Scientist: The target is a Mov34/MPN/PAD-1 family protein from Kordiimonas, with this sequence: MARVTIASGLIERLEEHARLWLPKEGCGLLLGNLRGPVTEVVDIAFSGNVTAQDPRKTFEIDPSLIIRLQKEARAGGLQIVGVWHSHPSGVAEPSETDKARSEVAGWVWIITGIQADICTTNAFLVSENDPHSFLPLSDI

The starting minibinder is: RRRRRSRYRRAVRFFLLIFLPGEPDDGDDEEIERLTREFYRSPDQTSESLVDLIRAIAARFPKDVSERFDVDEFIRRIRRR

Predicted starting complex, target first:
Amino acid sequence: MARVTIASGLIERLEEHARLWLPKEGCGLLLGNLRGPVTEVVDIAFSGNVTAQDPRKTFEIDPSLIIRLQKEARAGGLQIVGVWHSHPSGVAEPSETDKARSEVAGWVWIITGIQADICTTNAFLVSENDPHSFLPLSDI
Amino acid sequence: RRRRRSRYRRAVRFFLLIFLPGEPDDGDDEEIERLTREFYRSPDQTSESLVDLIRAIAARFPKDVSERFDVDEFIRRIRRR
Repeated sequence: MARVTIASGLIERLEEHARLWLPKEGCGLLLGNLRGPVTEVVDIAFSGNVTAQDPRKTFEIDPSLIIRLQKEARAGGLQIVGVWHSHPSGVAEPSETDKARSEVAGWVWIITGIQADICTTNAFLVSENDPHSFLPLSDI
Repeated sequence: RRRRRSRYRRAVRFFLLIFLPGEPDDGDDEEIERLTREFYRSPDQTSESLVDLIRAIAARFPKDVSERFDVDEFIRRIRRR
């Protein structure tokens, strides 16, 4: 069974940034380590939302952030282990668009639903066998 | 046009996430950053600019990846859609 750990305090940082981005989706890349069957989510690198579509309903990670983080990982830094984004709808679940756009098997997705000052944050693990299939993670 | 641009941008991000692990401190990083910026700033995001970027990234593939991944076939599929 695949396991994911999330560093203390990270969820609070994600929810704070979700609030700052309203009414738009916030987003970023999750950084961490792969330890055998365990993915350790250690940090977040926040991205501008560079989507050409409606940013209240979609997100797109800035490719310059990807390039920088890959350089840092090659130099011995943390690896990109997943993605975070927020839903101003308040729904902390992957949308059909999220599922269709998921392309990296084994990634962790953390999704913060935020509406009327209420935040709900859930985590999901993308299947190793189907990059469009999301496994909810409990007790994260 | 909008759907094509979205598909092209997803392909770029996928290549950067999966295929940009190369050597540290390789001068090609600067070229990839430049081509990526040019692709994203282009109003049309043409298949030609996509191909230039993908070939630049693929030139950095480790040998074992180059032997297993047919970049030309991938490009041909992108252009057909």

Colleague: All structures and mutation effects here come from a model's predictions, not from measurements.

Scientist: What happens with tryptophan in place of the binder's Leu17? This first-helix leucine rests against the target's Ile66, Ile80 and Trp107, and its backbone hydrogen-bonds to Gln70.

Colleague: Predicted binding is far weaker, and the model cannot place the binder reliably. Tryptophan is probably too large for that hydrophobic pocket, so leucine stays.

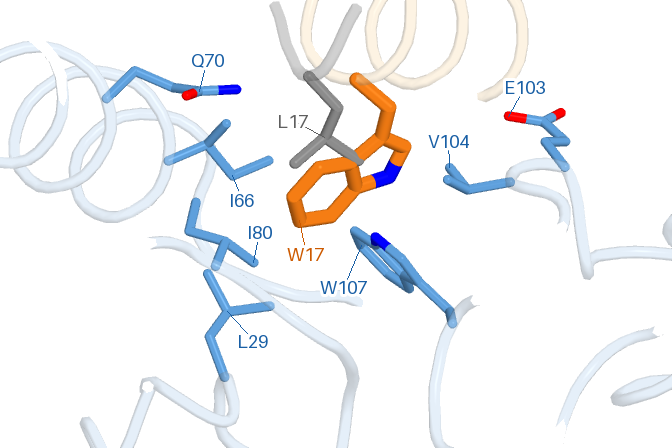
Tryptophan (orange) in place of Leu17 (gray), with target residues in blue, including Ile66, Ile80 and Trp107. Only one of the repeated predictions is pictured each time, with dashes for its possible hydrogen bonds; the text follows the consensus of the predictions, so the two can differ.

Scientist: And glutamine in place of Gly22, a binder loop residue that grazes the target's Arg74?

Colleague: It is predicted to be tolerated, without a gain, and is not kept. The glutamine finds no lasting partner. Elsewhere, a few contacts form and one is lost, apparently to little net effect.

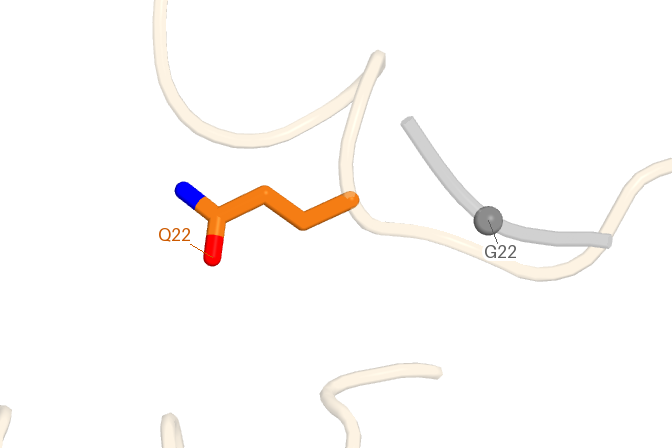
Glutamine in place of Gly22, with the old binder laid onto the new pose and no target residue near enough to draw.

Scientist: What about lysines in place of Glu23 and Glu33? Glu23, in the loop, brushes the target's Arg74. Glu33, in the second helix, touches the target's Ile67 and forms a salt bridge with Lys71.

Colleague: The pair is predicted to be very damaging, leaving no dependable binding arrangement. Positive charges near Lys71 and Arg74 could be repelled, though neither mutation can be blamed individually.

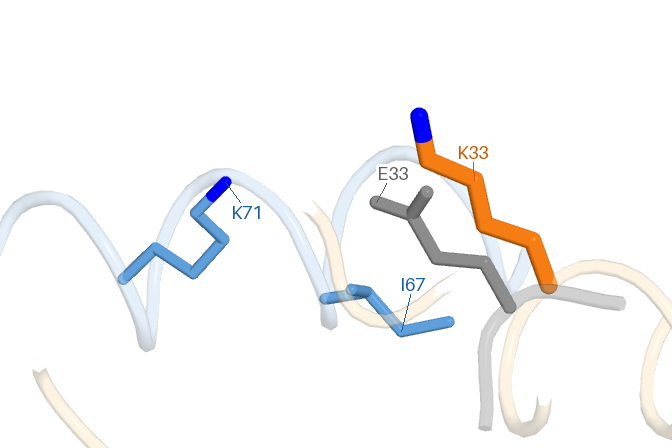
Lysine in place of Glu33, with the target's Ile67 and Lys71.

Scientist: Tyr40, also in the binder's second helix, hydrogen-bonds to the target's Glu60 and lies against Pro63. How does valine in place of Tyr40 fare?

Colleague: That design is far inferior by the score, and its placement is uncertain. Valine has neither the hydroxyl nor the reach of tyrosine, so it probably gives up both interactions.

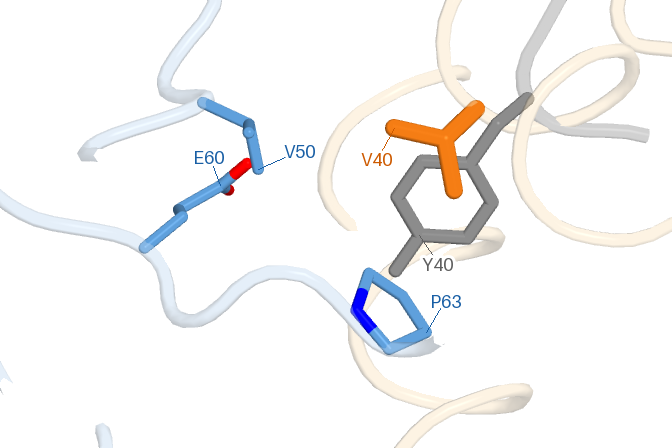
Valine in place of Tyr40, with the target's Val50, Glu60 and Pro63.

Scientist: Suppose the binder has methionine in place of Leu17 and phenylalanine in place of Thr36. The leucine occupies that hydrophobic pocket, while the second-helix threonine meets the target's Pro63 and Ile67.

Colleague: Together they make predicted binding much weaker, and no credible complex emerges. The ring may crowd the target's helix, or flexible methionine may fill the pocket poorly. This design cannot separate the two.

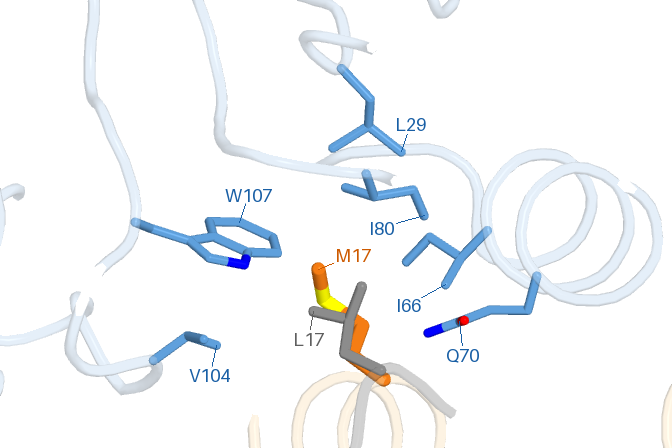
Methionine in place of Leu17, with target residues including Ile66, Ile80 and Trp107.

Scientist: What of proline in place of the binder's Lys63, plus alanine in place of its Glu73? They sit in the fourth and fifth helices, without persistent target contacts.

Colleague: These are predicted to be harmless but no help. Neither new residue engages the target, which likely explains it, although the binder's Leu20 now meets the target's Gln70. The starting sequence is still the best design so far.

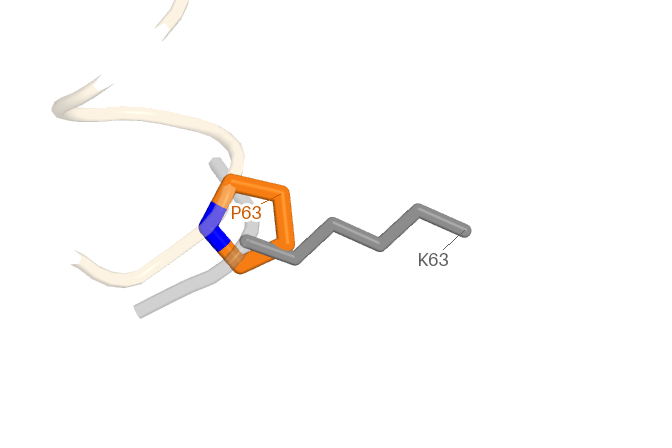
Proline in place of Lys63, with no target residue close enough to show.

Scientist: How about tryptophan in place of Glu33, the binder residue beside the target's Ile67 and Lys71?

Colleague: Predicted binding is weaker. The ring lies against the target's Ser64 and Ile67, but the salt bridge to Lys71 is gone. Added bulk seems a poor substitute for an acidic group here.

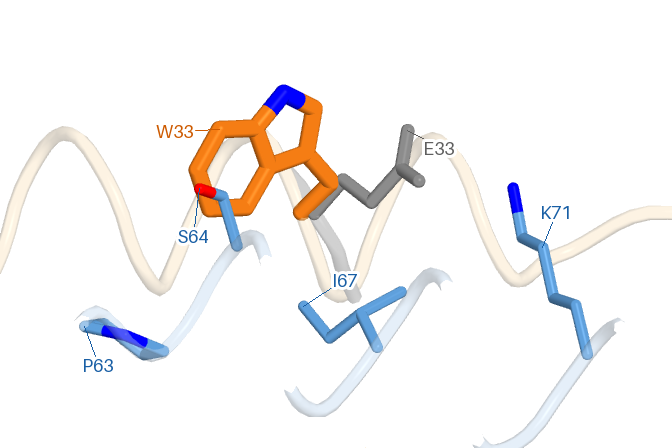
Tryptophan in place of Glu33, with the target's Pro63, Ser64, Ile67 and Lys71.

Scientist: In the binder's first helix, Phe14 leans on the target's Glu103. What does methionine in place of Phe14 do?

Colleague: The design is about level by the score, so phenylalanine stays. Methionine makes the same contact, suggesting that an aromatic ring is unnecessary.

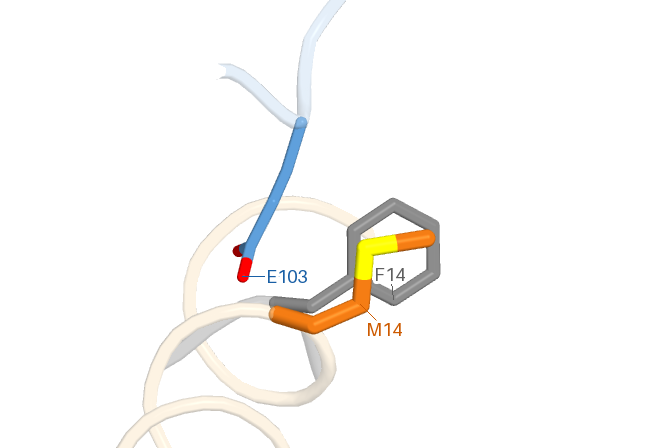
Methionine in place of Phe14, with the target's Glu103.

Scientist: And aspartate in place of Pro21, just past the first helix, where proline lightly touches the target's Arg74?

Colleague: This is predicted to be advantageous, and it becomes the best design so far. Asp21 only skims the target's Gln70, against which the binder's Leu20 now settles. That Leu20 contact also appears in designs that do not improve, so the contacts alone don't explain the gain. Negative charge near Arg74 may contribute.

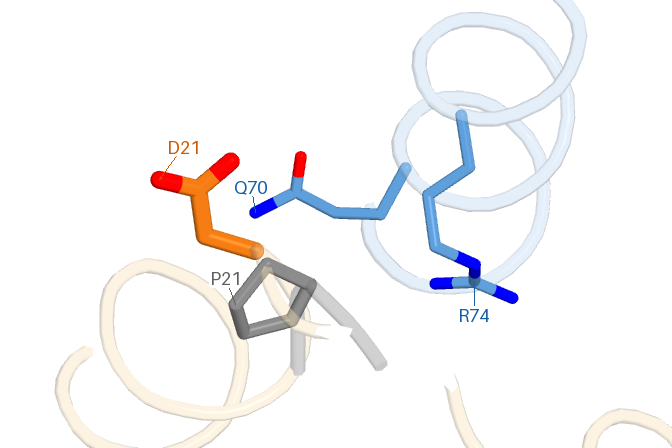
Aspartate in place of Pro21, with the target's Gln70 and Arg74.

Scientist: With Asp21 carried forward, what about lysine in place of Arg2, near the binder's N-terminus and just within reach of the target's Gln53?

Colleague: Predicted binding is essentially unchanged, and the mutation is dropped. Lysine keeps the charge and the marginal contact, which may be why. The binder's Glu33 loses contact with the target's Ile67 at no evident cost.

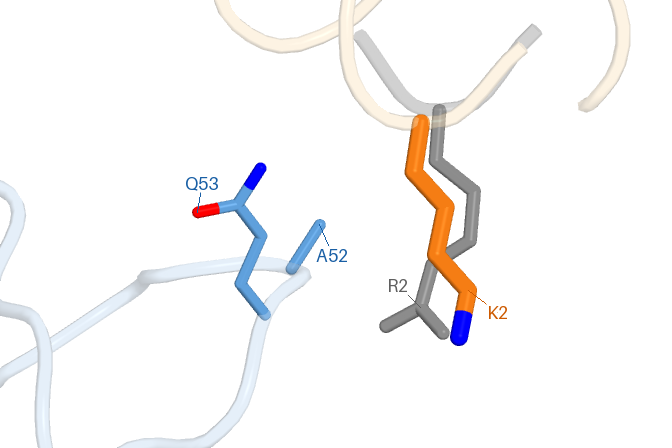
Lysine in place of Arg2, with the target's Ala52 and Gln53.

Scientist: At the end of the binder's first helix, Leu20 sits against the target's Ile67 and Gln70, with a backbone hydrogen bond to Arg74. What follows from aspartate in place of Leu20?

Colleague: It is predicted to be very harmful. Aspartate forms a salt bridge with Arg74, but the leucine's packing disappears. The binder's Leu17 also loses the target's Ile80, and its Ile32 loses the target's Ile67. Leu20 seems to support a wider hydrophobic patch that one charge pair cannot replace.

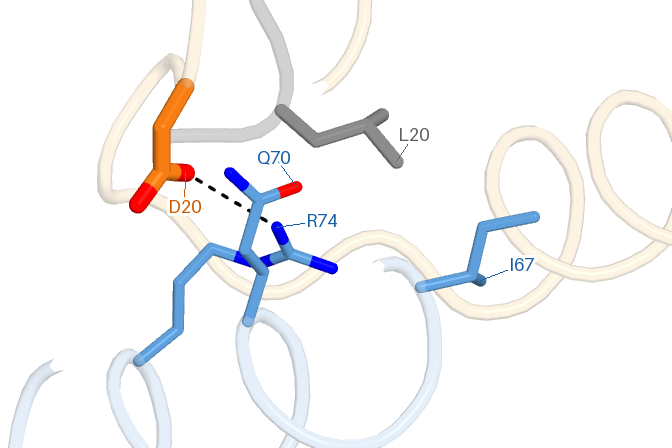
Aspartate in place of Leu20, with the target's Ile67, Gln70 and Arg74.

Scientist: What if the loop takes glutamine in place of Gly22 and tryptophan in place of Glu23? Both original residues only graze the target's Arg74.

Colleague: The combination is predicted to be tolerated, with no advantage, and is not adopted. Gln22 has no stable contact and Trp23 hardly reaches Arg74, so the ring probably adds little packing. A new salt bridge between the binder's Arg81 and the target's Glu103 brings no net gain.

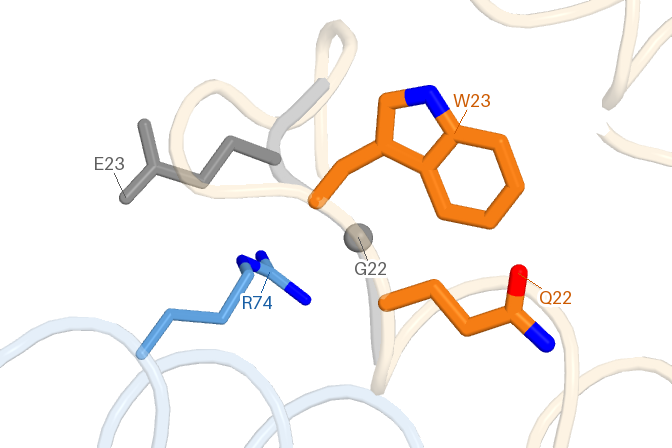
Tryptophan in place of Glu23 and glutamine in place of Gly22, with the target's Arg74.

Scientist: Does leucine in place of Glu30 matter? That second-helix glutamate has no regular partner on the target.

Colleague: Predicted binding stays about the same, presumably because leucine finds no partner either. The binder's Arg37 comes near the target's like-charged Arg68 without an apparent penalty. Glu30 remains.

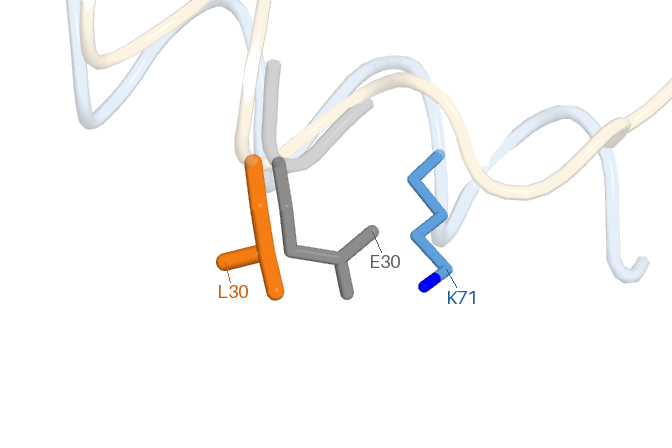
Leucine in place of Glu30, with the target's Lys71.

Scientist: In the best design so far, the binder's Glu33 hydrogen-bonds to the target's Ser64 and nestles against both Ser64 and Ile67. What about aspartate in place of Glu33?

Colleague: Predicted binding is stronger, and Asp33 is carried forward with Asp21. Its contacts are the same, so they don't explain the improvement. Perhaps the shorter acid holds the hydrogen bond with less flexibility to lose.

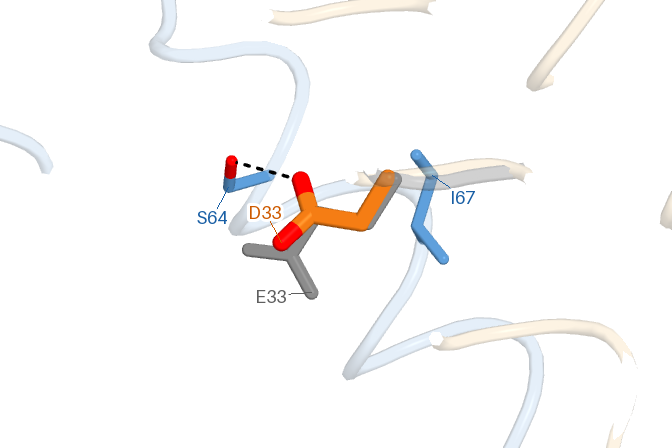
Aspartate in place of Glu33, with the target's Ser64 and Ile67.

Scientist: Consider isoleucine in place of Phe14 with leucine in place of Glu23. The phenylalanine now touches the target's Glu103 and Val104, and the glutamate's backbone hydrogen-bonds to the target's Arg74.

Colleague: This design is superior by the score, so both mutations are kept. Ile14 retains only the Glu103 contact, while Leu23 lies along Arg74, possibly benefiting from the nonpolar stretch of that side chain. The binder's Arg13 replaces its Arg10 near the target's like-charged Arg101. Either mutation, or both, could account for the gain.

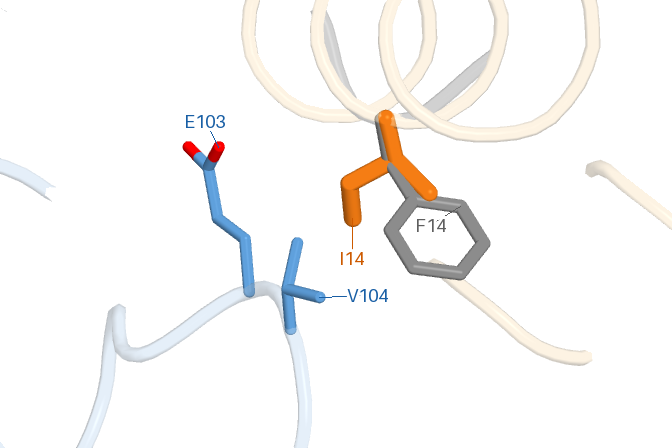
Isoleucine in place of Phe14, with the target's Glu103 and Val104.

Scientist: And glutamate in place of Arg3, in the binder's N-terminal tail, where arginine makes no sustained target contact?

Colleague: The charge reversal is predicted to be neutral and is left out. Glutamate also stays unengaged, so this position probably contributes little.

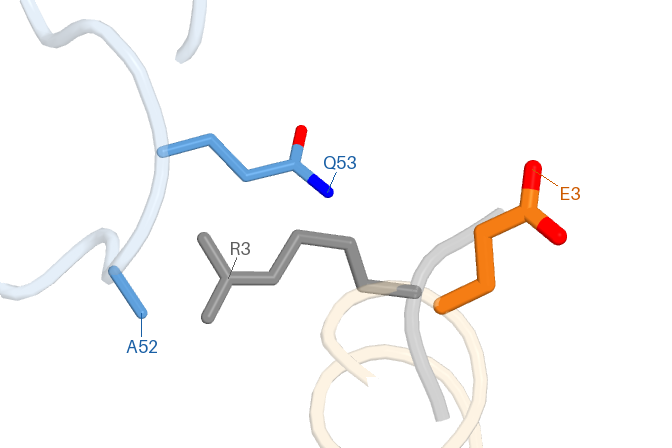
Glutamate in place of Arg3, with the target's Ala52 and Gln53.

Scientist: How does proline in place of Asp26 fare? This aspartate, in the loop between the binder's first two helices, also lacks a lasting target contact.

Colleague: Predicted binding is much weaker, with no trustworthy placement of the binder, so Asp26 stays. Direct contacts don't explain this. Proline restricts the backbone and might distort the loop joining the two binding helices.

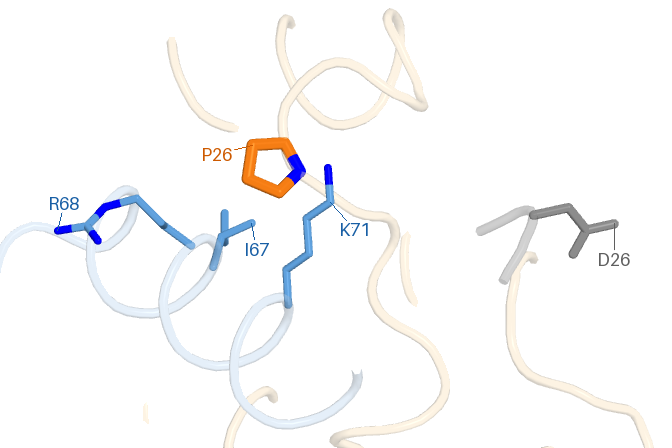
Proline in place of Asp26, laid onto the earlier design's pose, with the target's Ile67, Arg68 and Lys71.

Scientist: What about tyrosine in place of Leu17 together with proline in place of Asp26? The leucine still contacts the target's Ile66, Ile80, Trp107 and Gln70, and the aspartate has no steady partner.

Colleague: They are predicted to be severely damaging, and the model settles on no reliable complex. Tyrosine may be too bulky or polar for the pocket, but proline alone has a similar effect, so tyrosine's share is unknown.

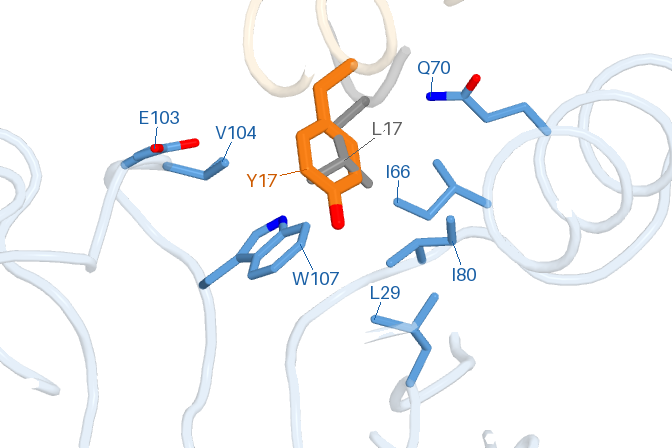
Tyrosine in place of Leu17, with target residues including Ile66, Ile80 and Trp107.

Scientist: Which design is best overall?

Colleague: The one with isoleucine in place of Phe14, aspartate in place of Pro21, leucine in place of Glu23 and aspartate in place of Glu33. Its predicted binding is far stronger than the starting design's, and its interface is confidently modelled. Its sequence is: RRRRRSRYRRAVRIFLLIFLDGLPDDGDDEEIDRLTREFYRSPDQTSESLVDLIRAIAARFPKDVSERFDVDEFIRRIRRR

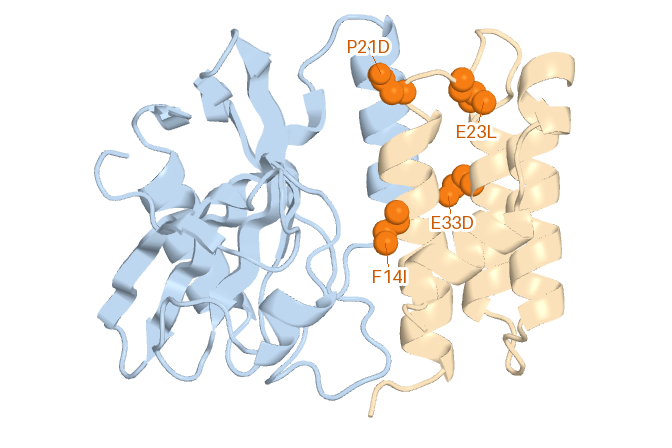
The whole final complex, with the target pale blue, the binder pale orange and the side chains that differ from the start as orange spheres.

Scientist: So what does this target want from a binder?

Colleague: The predictions favor medium-sized hydrophobic side chains, the binder's Leu16, Leu17, Leu20 and Ile32, over the target's Pro63, Ile66, Ile67, Ile80 and Trp107. Polar contacts surround that patch. The binder's Arg9, Arg13 and Tyr40 engage the target's Glu60, its Asp29 pairs with the target's Arg74, and a short acid at binder position 33 suits the target's Ser64. Several of these residues are never varied, so their roles rest on modelled contacts alone.

Elsewhere on the binder, the predictions favor aspartate at 21 and the combination of Ile14 with Leu23. They argue against tryptophan at 17 or 33, aspartate at 20, valine at 40 and paired lysines at 23 and 33. They also disfavor proline at 26, which suggests that a connecting loop can matter even where it makes no steady contact.